The target is a bacterial VapC family toxin from a type II toxin-antitoxin system.

Target sequence: MNLLLDTHTLLWFLADSTKLTTAAKSVIEDPANKRWLSPISLLEIAIKIRIDKLRVAEPFDALFPSSLLMNKIELIPILPRHIAPLTALPMYHRDPFDRLIAATAQADDFVLVSADSAFDRYGLARIW

Starting minibinder: LKKYLLEFLDLFGDDDDDDEVKEQVEAKIDSFLEKVKNASDRSFQILLVSAMADIAGIFLKKNGDDSLTEEEVVKISQIFIAVEEERQ

In silico complex, binder last:
Amino acid sequence: MNLLLDTHTLLWFLADSTKLTTAAKSVIEDPANKRWLSPISLLEIAIKIRIDKLRVAEPFDALFPSSLLMNKIELIPILPRHIAPLTALPMYHRDPFDRLIAATAQADDFVLVSADSAFDRYGLARIW
Amino acid sequence: LKKYLLEFLDLFGDDDDDDEVKEQVEAKIDSFLEKVKNASDRSFQILLVSAMADIAGIFLKKNGDDSLTEEEVVKISQIFIAVEEERQ
């Protein structure tokens, strides 16, 4: 499967947090699956750190890209097909980062790994 | 490359900003341009994200905002697309 991690799932996975379900952790760790992340999730993290809305154990530049490389998490290329659906998406999320993640998963048939059940309302495949 | 960061700066619509804000932003752009001279593709993406976050953070703090609008996120995504096309 091609897994797309949302922002919280990435952070919880890197921290080995108990907030990950056994199902989510198992699919992320399964070598038969591919793990993907949008650069927009990295932007969300970087901004929130700078405006003091998110604390992480390491500086952004120390945590990335090394943590992605170590865990074989690939960055998706952002393409026009990922942003074009935004105008037609229902407002089940207000957060534009989450809306872009939903549009990306919809366009490329990713399986989302996310605790946010609001993604189900778009008809997306989601594991949690 | 510098032109895309200047386009990102223009997104925030700072027609009355003082020279201090513009100097802060220019310093971030110059630091980014120096760092990317020998960056790998993966390092480049991280550096680009970091530079865009630095610029956004300056304006979010100045304006008292705690998040980007959808229009701003869409423009950022378009910059990622354009930069990737130029590097190919």

All structures and outcomes here were computed from modelled interfaces, not measured.

The first trial swapped the binder's isoleucine 46 to methionine, aspartate 54 to glutamate and isoleucine 76 to arginine. Ile46 had packed against target Phe60, Phe64 and Pro65, Asp54 had formed a salt bridge with target Arg50, and Ile76 had touched target Leu43. The result was a large predicted loss. No reliable binding mode emerged, so contacts could not explain it, though a charge beside Leu43 was a plausible liability.

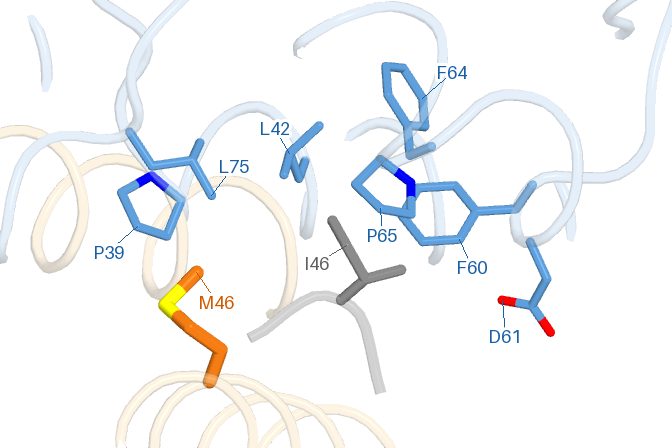
Isoleucine 46 to methionine, overlaid on the earlier pose, with the old side chain gray, the new orange, and target residues including Phe60, Phe64 and Pro65 blue. The close-ups each come from a single predicted structure, whose polar contacts are dashed; the text counts only contacts that most of the models share.

Trial 2 changed arginine 42 to histidine, valine 49 to arginine and lysine 61 to glutamate. These had met, respectively, the target's Leu69, its Leu42, Leu43 and Phe60, and its Arg50 backbone and Ile51. The variant ranked far worse. Binder Glu61 held no lasting contact, and Arg49 reached target Pro39 but left Leu43 and Phe60, probably too long and charged for that hydrophobic patch.

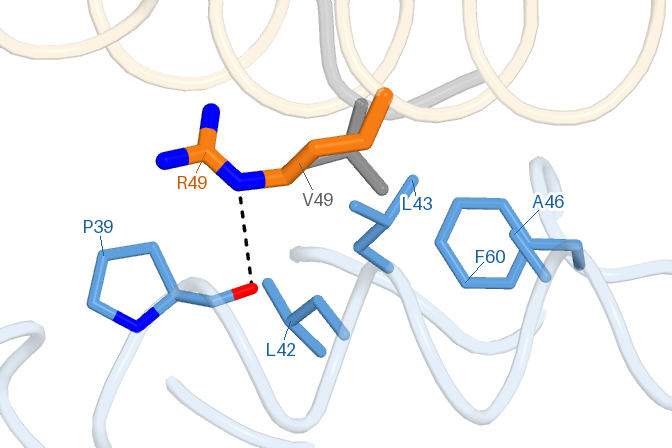
Valine 49 to arginine, with target Pro39, Leu42, Leu43 and Phe60.

Trial 3 took glutamine 45 to serine, serine 50 to aspartate, leucine 60 to arginine and glutamate 70 to tyrosine. The originals had engaged target Leu75, Arg50, Ile51, and Pro96 and Arg99, in that order. A large predicted loss followed. Binder Ser45 and Arg60 only grazed their partners, and Tyr70 added packing but gave up a salt bridge to target Arg99. Binder Asp50 paired with target Arg50 but sat near target Asp61, which likely repelled it.

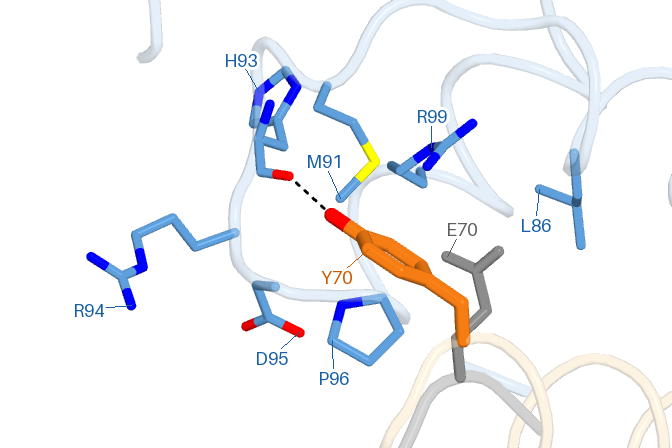
Glutamate 70 to tyrosine, with target Met91, His93, Pro96 and Arg99.

In trial 4, isoleucine 46 went to lysine, alanine 53 to tryptophan and isoleucine 81 to leucine. Ile46 had lain on the target's Phe60, Phe64 and Pro65, Ala53 against its Ala46, Ile47 and Arg50, and Ile81 along its Ile78 to Pro80 and Ile83. This ranked far worse, and the binder could not be placed with confidence. A charge among phenylalanines or a bulky ring in alanine's space could have been responsible.

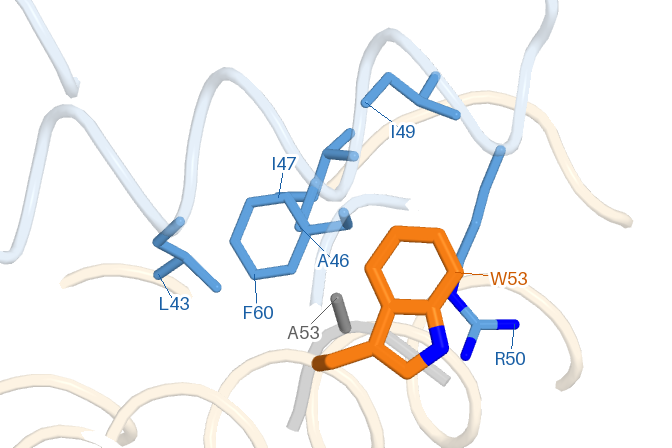
Alanine 53 to tryptophan, with target Ala46, Ile47 and Arg50.

Trial 5 combined glutamate 26 to lysine, arginine 42 to leucine, valine 49 to isoleucine and lysine 75 to arginine. Only Arg42, on target Leu69, and Val49, on target Leu42, Leu43 and Phe60, had made steady contact. The set gave a predicted gain and became the best design so far. Binder Leu42 now also covered target Pro65 and Leu75, Ile49 added target Pro39, and Ser50 gained a hydrogen bond to target Asp61. Fuller hydrophobic coverage probably helped, though no swap was tested alone.

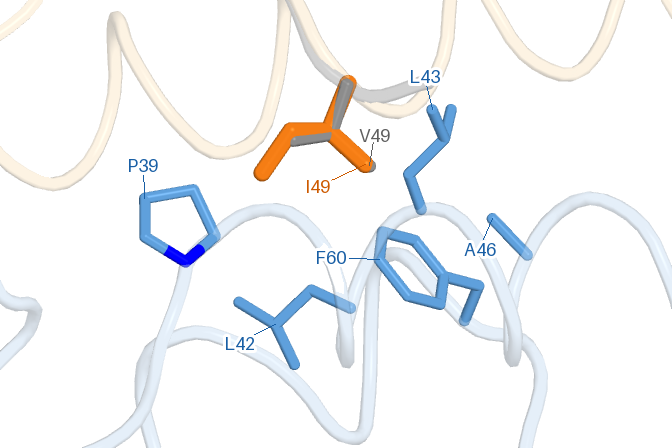
Valine 49 to isoleucine, with target Pro39, Leu42, Leu43 and Phe60.

Trial 6 swapped isoleucine 49 to methionine, aspartate 54 to asparagine, leucine 68 to valine and isoleucine 76 to leucine. Ile49 had filled the patch around target Leu42, Asp54 had paired with target Arg50, Leu68 had touched target Ile47 and Phe97, and Ile76 target Leu43. It ranked worse than the best design so far. Binder Met49 kept only target Leu43, and Asn54 replaced the salt bridge with a hydrogen bond. These were the likelier costs, since the other two kept their partners.

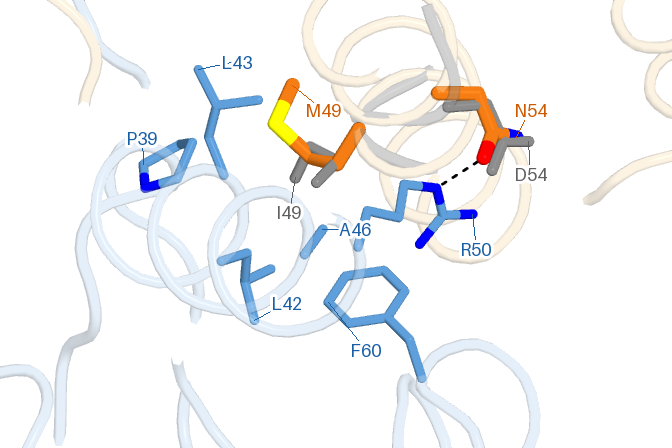
Isoleucine 49 to methionine and aspartate 54 to asparagine, with target Leu43, Arg50 and Phe60.

Trial 7 changed serine 40 to aspartate, glycine 57 to alanine and leucine 60 to methionine. Ser40 had made no steady contact, Gly57 had skimmed target Arg50 and Ile51, and Leu60 had rested on that Ile51. The variant ranked better, and all three swaps were carried forward. Binder Ala57 packed against target Arg50, while Met60 spanned target Ile47 and Ile51. Both plausibly filled small gaps, and alanine also tends to stabilize a helix relative to glycine.

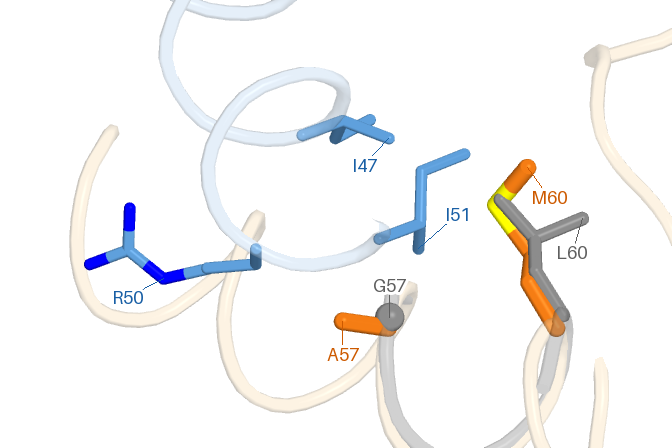
Leucine 60 to methionine and glycine 57 to alanine, with target Ile47, Arg50 and Ile51.

Trial 8 took isoleucine 49 to glutamine, serine 50 to threonine, alanine 57 to glutamine and valine 73 to isoleucine. Ile49 had occupied the target's Leu42 patch, Ser50 had bonded to its Arg50 and Asp61, Ala57 had touched its Arg50, and Val73 its Ile40, Pro96 and Phe97. The predicted loss was large. Both glutamines found hydrogen bonds to the target backbone, but binder Thr50 kept only a backbone bond and Lys61 lost its contacts. Crowding around target Arg50 may have outweighed the additions.

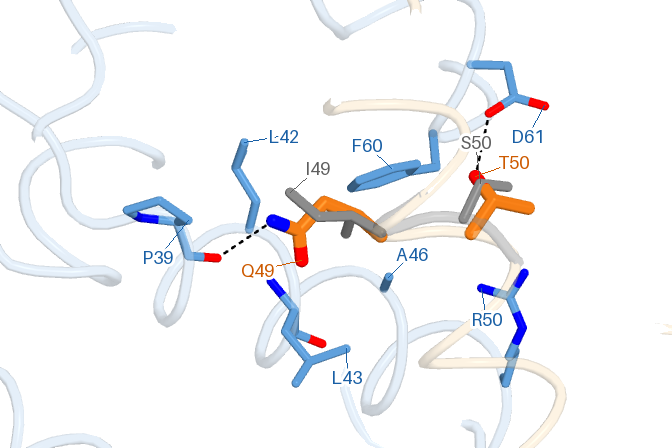
Isoleucine 49 to glutamine and serine 50 to threonine, with target Leu43, Arg50 and Asp61.

Trial 9 stayed within the binder's third helix: isoleucine 46 to methionine, isoleucine 49 to threonine, serine 50 to proline and aspartate 54 to leucine. The isoleucines had covered the target's surface from Pro39 to Phe64 and Pro65, and the other two had held its Arg50. This ranked far worse and yielded no dependable complex. Proline may have strained the helix, and leucine could not supply a salt bridge.

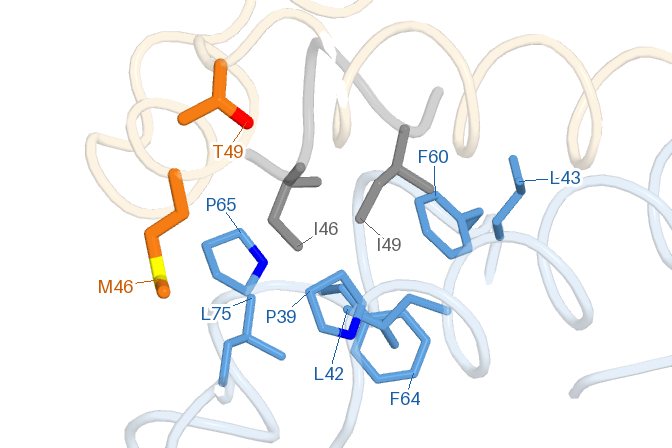
Isoleucine 46 to methionine and isoleucine 49 to threonine, overlaid on the earlier pose, with target Leu42, Phe60 and Phe64.

Trial 10 introduced leucine 42 to glutamate, serine 50 to leucine, glutamate 70 to aspartate and isoleucine 81 to tryptophan. The old residues had engaged, in turn, the target's Leu69 patch, its Arg50 and Asp61, its Pro96 and Arg99, and its stretch from Ile78 to Ile83. A predicted loss resulted. Binder Glu42 hardly reached the target, Leu50 made no hydrogen bonds, Asp70 kept only the salt bridge, and Trp81 touched just target Pro80. The cost may have been shared.

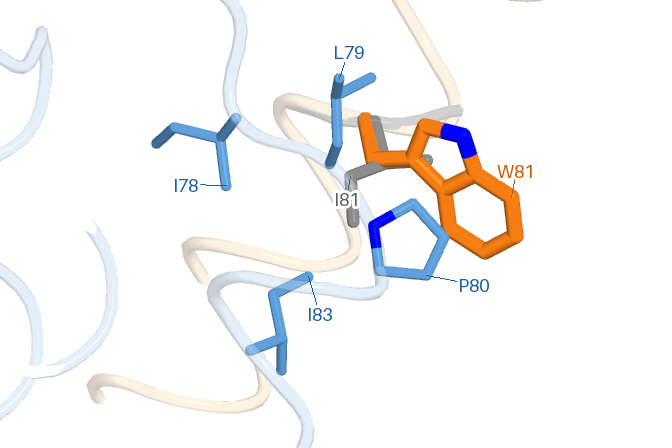
Isoleucine 81 to tryptophan, with target Ile78, Leu79, Pro80 and Ile83.

Trial 11 swapped isoleucine 49 to valine, glutamate 70 to leucine, valine 73 to arginine and serine 77 to histidine. Ile49 had reached target Pro39 and the Leu42 patch, Glu70 and Val73 had sat around target Pro96, and Ser77 had brushed target Ile83 and nearby residues. The combination ranked worse. Binder Arg73 paired with target Asp95 and His77 packed more fully, but this apparently did not offset losing target Pro39 and Ile40 at positions 49 and 73, and the bridge to target Arg99.

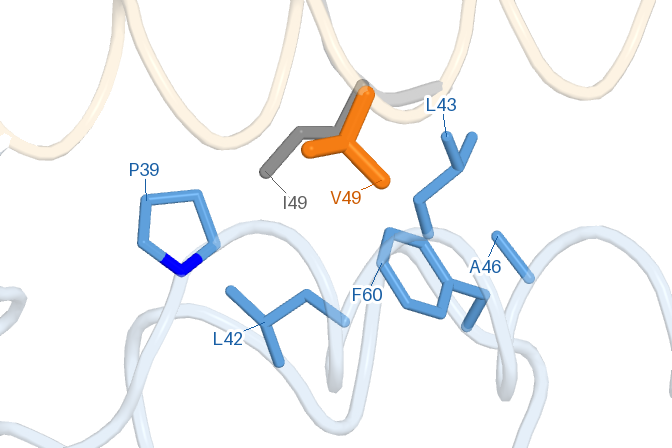
Isoleucine 49 to valine, with target Pro39, Leu42, Leu43 and Phe60.

In trial 12, isoleucine 46 went to valine, alanine 57 to leucine, leucine 68 to glutamine and valine 73 to alanine. Their target partners had been Phe64 and Pro65, then Arg50, then Ile47 and Phe97, and then Ile40, Pro96 and Phe97. It was a large predicted loss. Binder Val46 kept its contacts, but Leu57, Gln68 and Ala73 made little or none, and Lys61 let go too. The larger residue at 57 may have held the helix away from target Arg50.

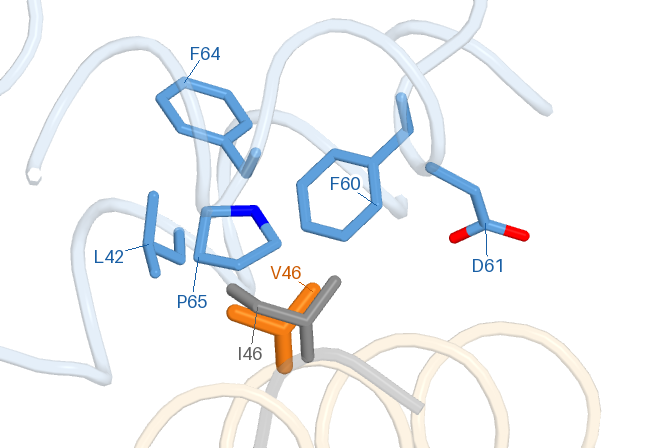
Isoleucine 46 to valine, with target Phe60, Phe64 and Pro65.

Trial 13 changed serine 50 to proline, methionine 60 to serine and glutamate 70 to leucine. Ser50 had bonded to target Arg50 and Asp61, Met60 had covered target Ile47 and Ile51, and Glu70 had paired with target Arg99. The design ranked far worse. Binder Pro50 retained a backbone bond but had no hydroxyl, Ser60 scarcely reached target Ile51, and Leu70 packed without a charge. Losing polar anchors and hydrophobic cover together was the likely cause.

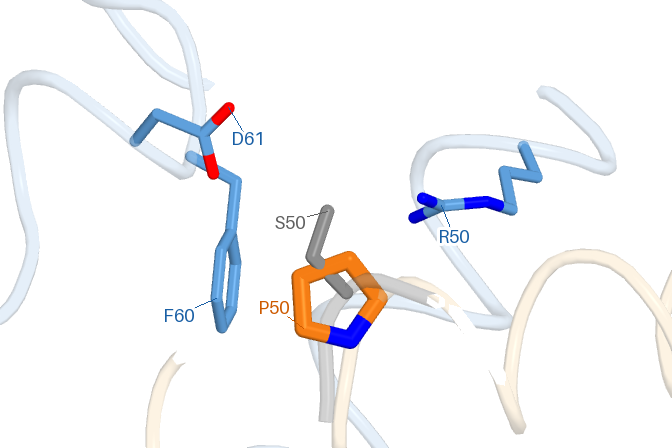
Serine 50 to proline, with target Arg50, Phe60 and Asp61.

Trial 14 took leucine 1 to methionine, serine 77 to alanine and isoleucine 81 to glycine. Leu1 had made no steady contact, Ser77 had only brushed the target, and Ile81 had packed on target Ile78, Leu79, Pro80 and Ile83. A predicted gain made this the best design so far. Binder Ala77 settled on target Ile78 and Ile83, and Glu70 added target Leu86, although Gly81 made almost no contact. Removing bulk may have let the fourth helix seat better, but the contacts did not settle this.

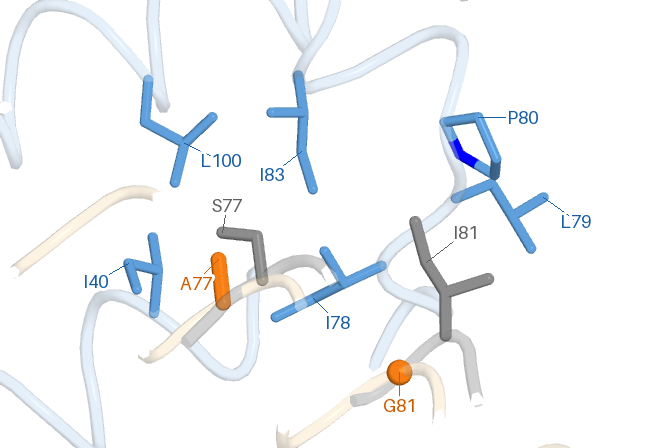
Serine 77 to alanine and isoleucine 81 to glycine, with target Ile78, Pro80 and Ile83.

Trial 15 combined isoleucine 49 to asparagine, leucine 68 to tyrosine and isoleucine 76 to methionine, at sites that had touched the target's Leu42 patch, Phe97 and Leu43, respectively. It ranked worse. Binder Tyr68 and Met76 both added target Ile47, while Asn49 bonded to the target's Leu43 backbone and lost Pro39. Burying a polar amide among hydrophobic residues probably cost more than it returned.

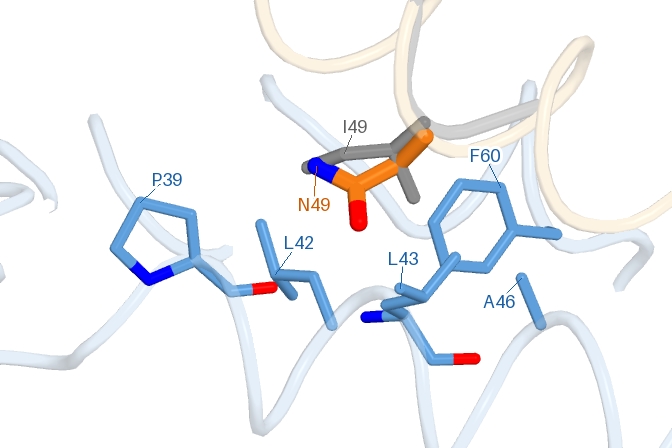
Isoleucine 49 to asparagine, with target Pro39, Leu42, Leu43 and Phe60.

Trial 16 swapped glutamine 45 to isoleucine, alanine 53 to aspartate and valine 73 to isoleucine. Gln45 had touched target Leu75, Ala53 target Ala46, Ile47 and Arg50, and Val73 target Ile40, Pro96 and Phe97. The outcome was a large predicted loss. Binder Asp53 gained a salt bridge to target Arg50 but left Ala46 and Ile47, and Ile73 lost target Ile40. Position 53 seemed to need a small nonpolar group more than a matching charge.

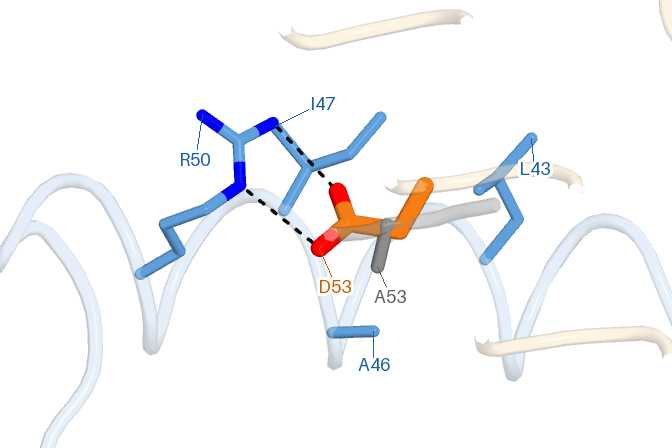
Alanine 53 to aspartate, with target Ala46, Ile47 and Arg50.

Trial 17 changed isoleucine 46 to glutamate, serine 50 to asparagine, alanine 56 to methionine and alanine 77 to lysine. These had met the target's Phe64 and Pro65, its Arg50, its Ile47, and its Ile78 and Ile83. The variant ranked far worse, with no trustworthy placement to inspect. Charges on hydrophobic surfaces and extra bulk at the alanine sites were both suspects.

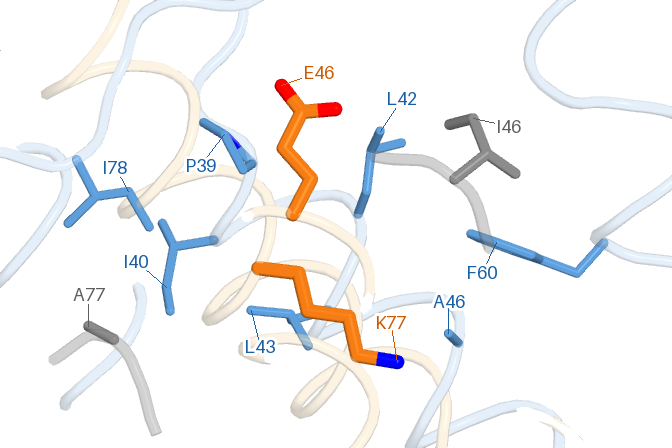
Isoleucine 46 to glutamate and alanine 77 to lysine, overlaid on the earlier pose, with target Leu42, Phe60 and Ile78.

In trial 18, aspartate 66 went to leucine, leucine 68 to tryptophan and valine 73 to alanine. Asp66 had formed a salt bridge with target Lys53, Leu68 had touched target Phe97, and Val73 target Ile40, Pro96 and Phe97. The ranking was essentially unchanged, and the swaps were not kept. Binder Leu66 moved onto target Ile47, Trp68 stayed on Phe97, and Ala73 held the target's Pro96 and Phe97. This region appeared to tolerate trade-offs, suggesting that Ala73 alone did not explain trial 12.

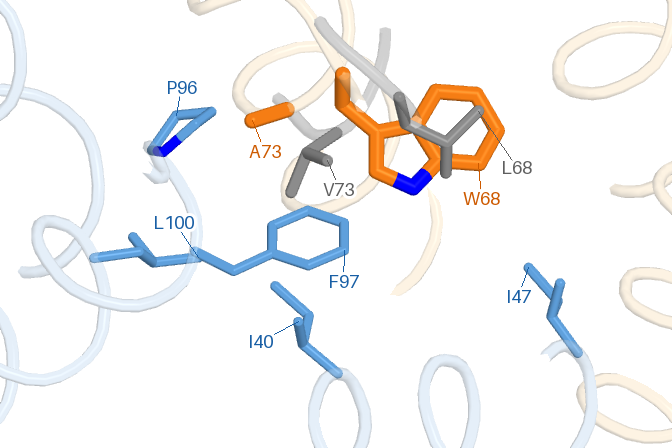
Valine 73 to alanine and leucine 68 to tryptophan, with target Ile40, Pro96 and Phe97.

Trial 19 took isoleucine 49 to glutamine, aspartate 54 to arginine and valine 73 to glutamine. Ile49 had filled the target's Leu42 patch, Asp54 had paired with its Arg50, and Val73 had packed on its Ile40, Pro96 and Phe97. The predicted loss was large. Both glutamines packed less, and binder Arg54 put a positive charge beside target Arg50, which lost its contacts with binder Ser50 and Ala53. Repulsion likely disrupted that cluster.

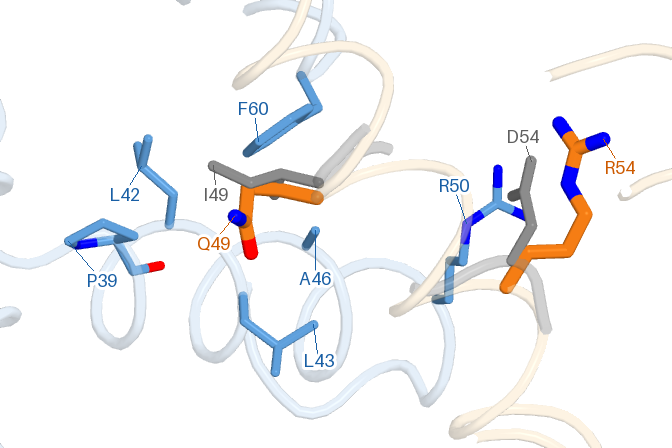
Isoleucine 49 to glutamine and aspartate 54 to arginine, with target Leu43, Arg50 and Phe60.

The best design overall came from trial 14 and carried the swaps of trials 5, 7 and 14. It ranked far better than the start, with a confidently predicted interface.

Final minibinder: MKKYLLEFLDLFGDDDDDDEVKEQVKAKIDSFLEKVKNADDLSFQILLISAMADIAAIFMKKNGDDSLTEEEVVRIAQIFGAVEEERQ

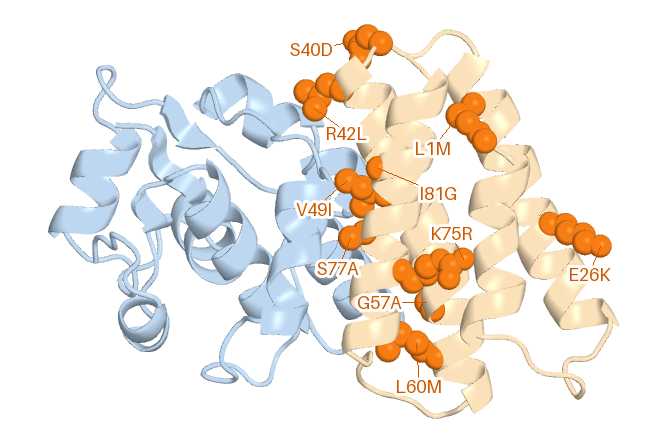
The final complex, with the target pale blue, the binder pale orange and side chains that differ from the start as orange spheres.

Because swaps always came in groups, the preferences at single positions remain inferences. The predictions favor a binder whose third helix lays branched hydrophobic side chains on the target: Leu42 on the target's Pro65, Leu69 and Leu75, Ile46 on its Phe64 and Pro65, and Ile49 on its Pro39, Leu42, Leu43 and Phe60. Around target Arg50, they favor a small hydrogen-bonding serine at binder position 50, aspartate at 54 and alanines at 53 and 57, with binder Met60 covering target Ile47 and Ile51. On the fourth helix, they favor Glu70 paired with target Arg99, a compact nonpolar residue at 73 against target Pro96 and Phe97, and alanine at 77, while 81 needs no bulk.

The predictions disfavor polar or charged side chains at binder positions 42, 46 and 49, larger ones at 50, 53 and 57, and losing the negative charge at 54. Extra hydrogen bonds or salt bridges did not rescue designs that gave up this close hydrophobic fit.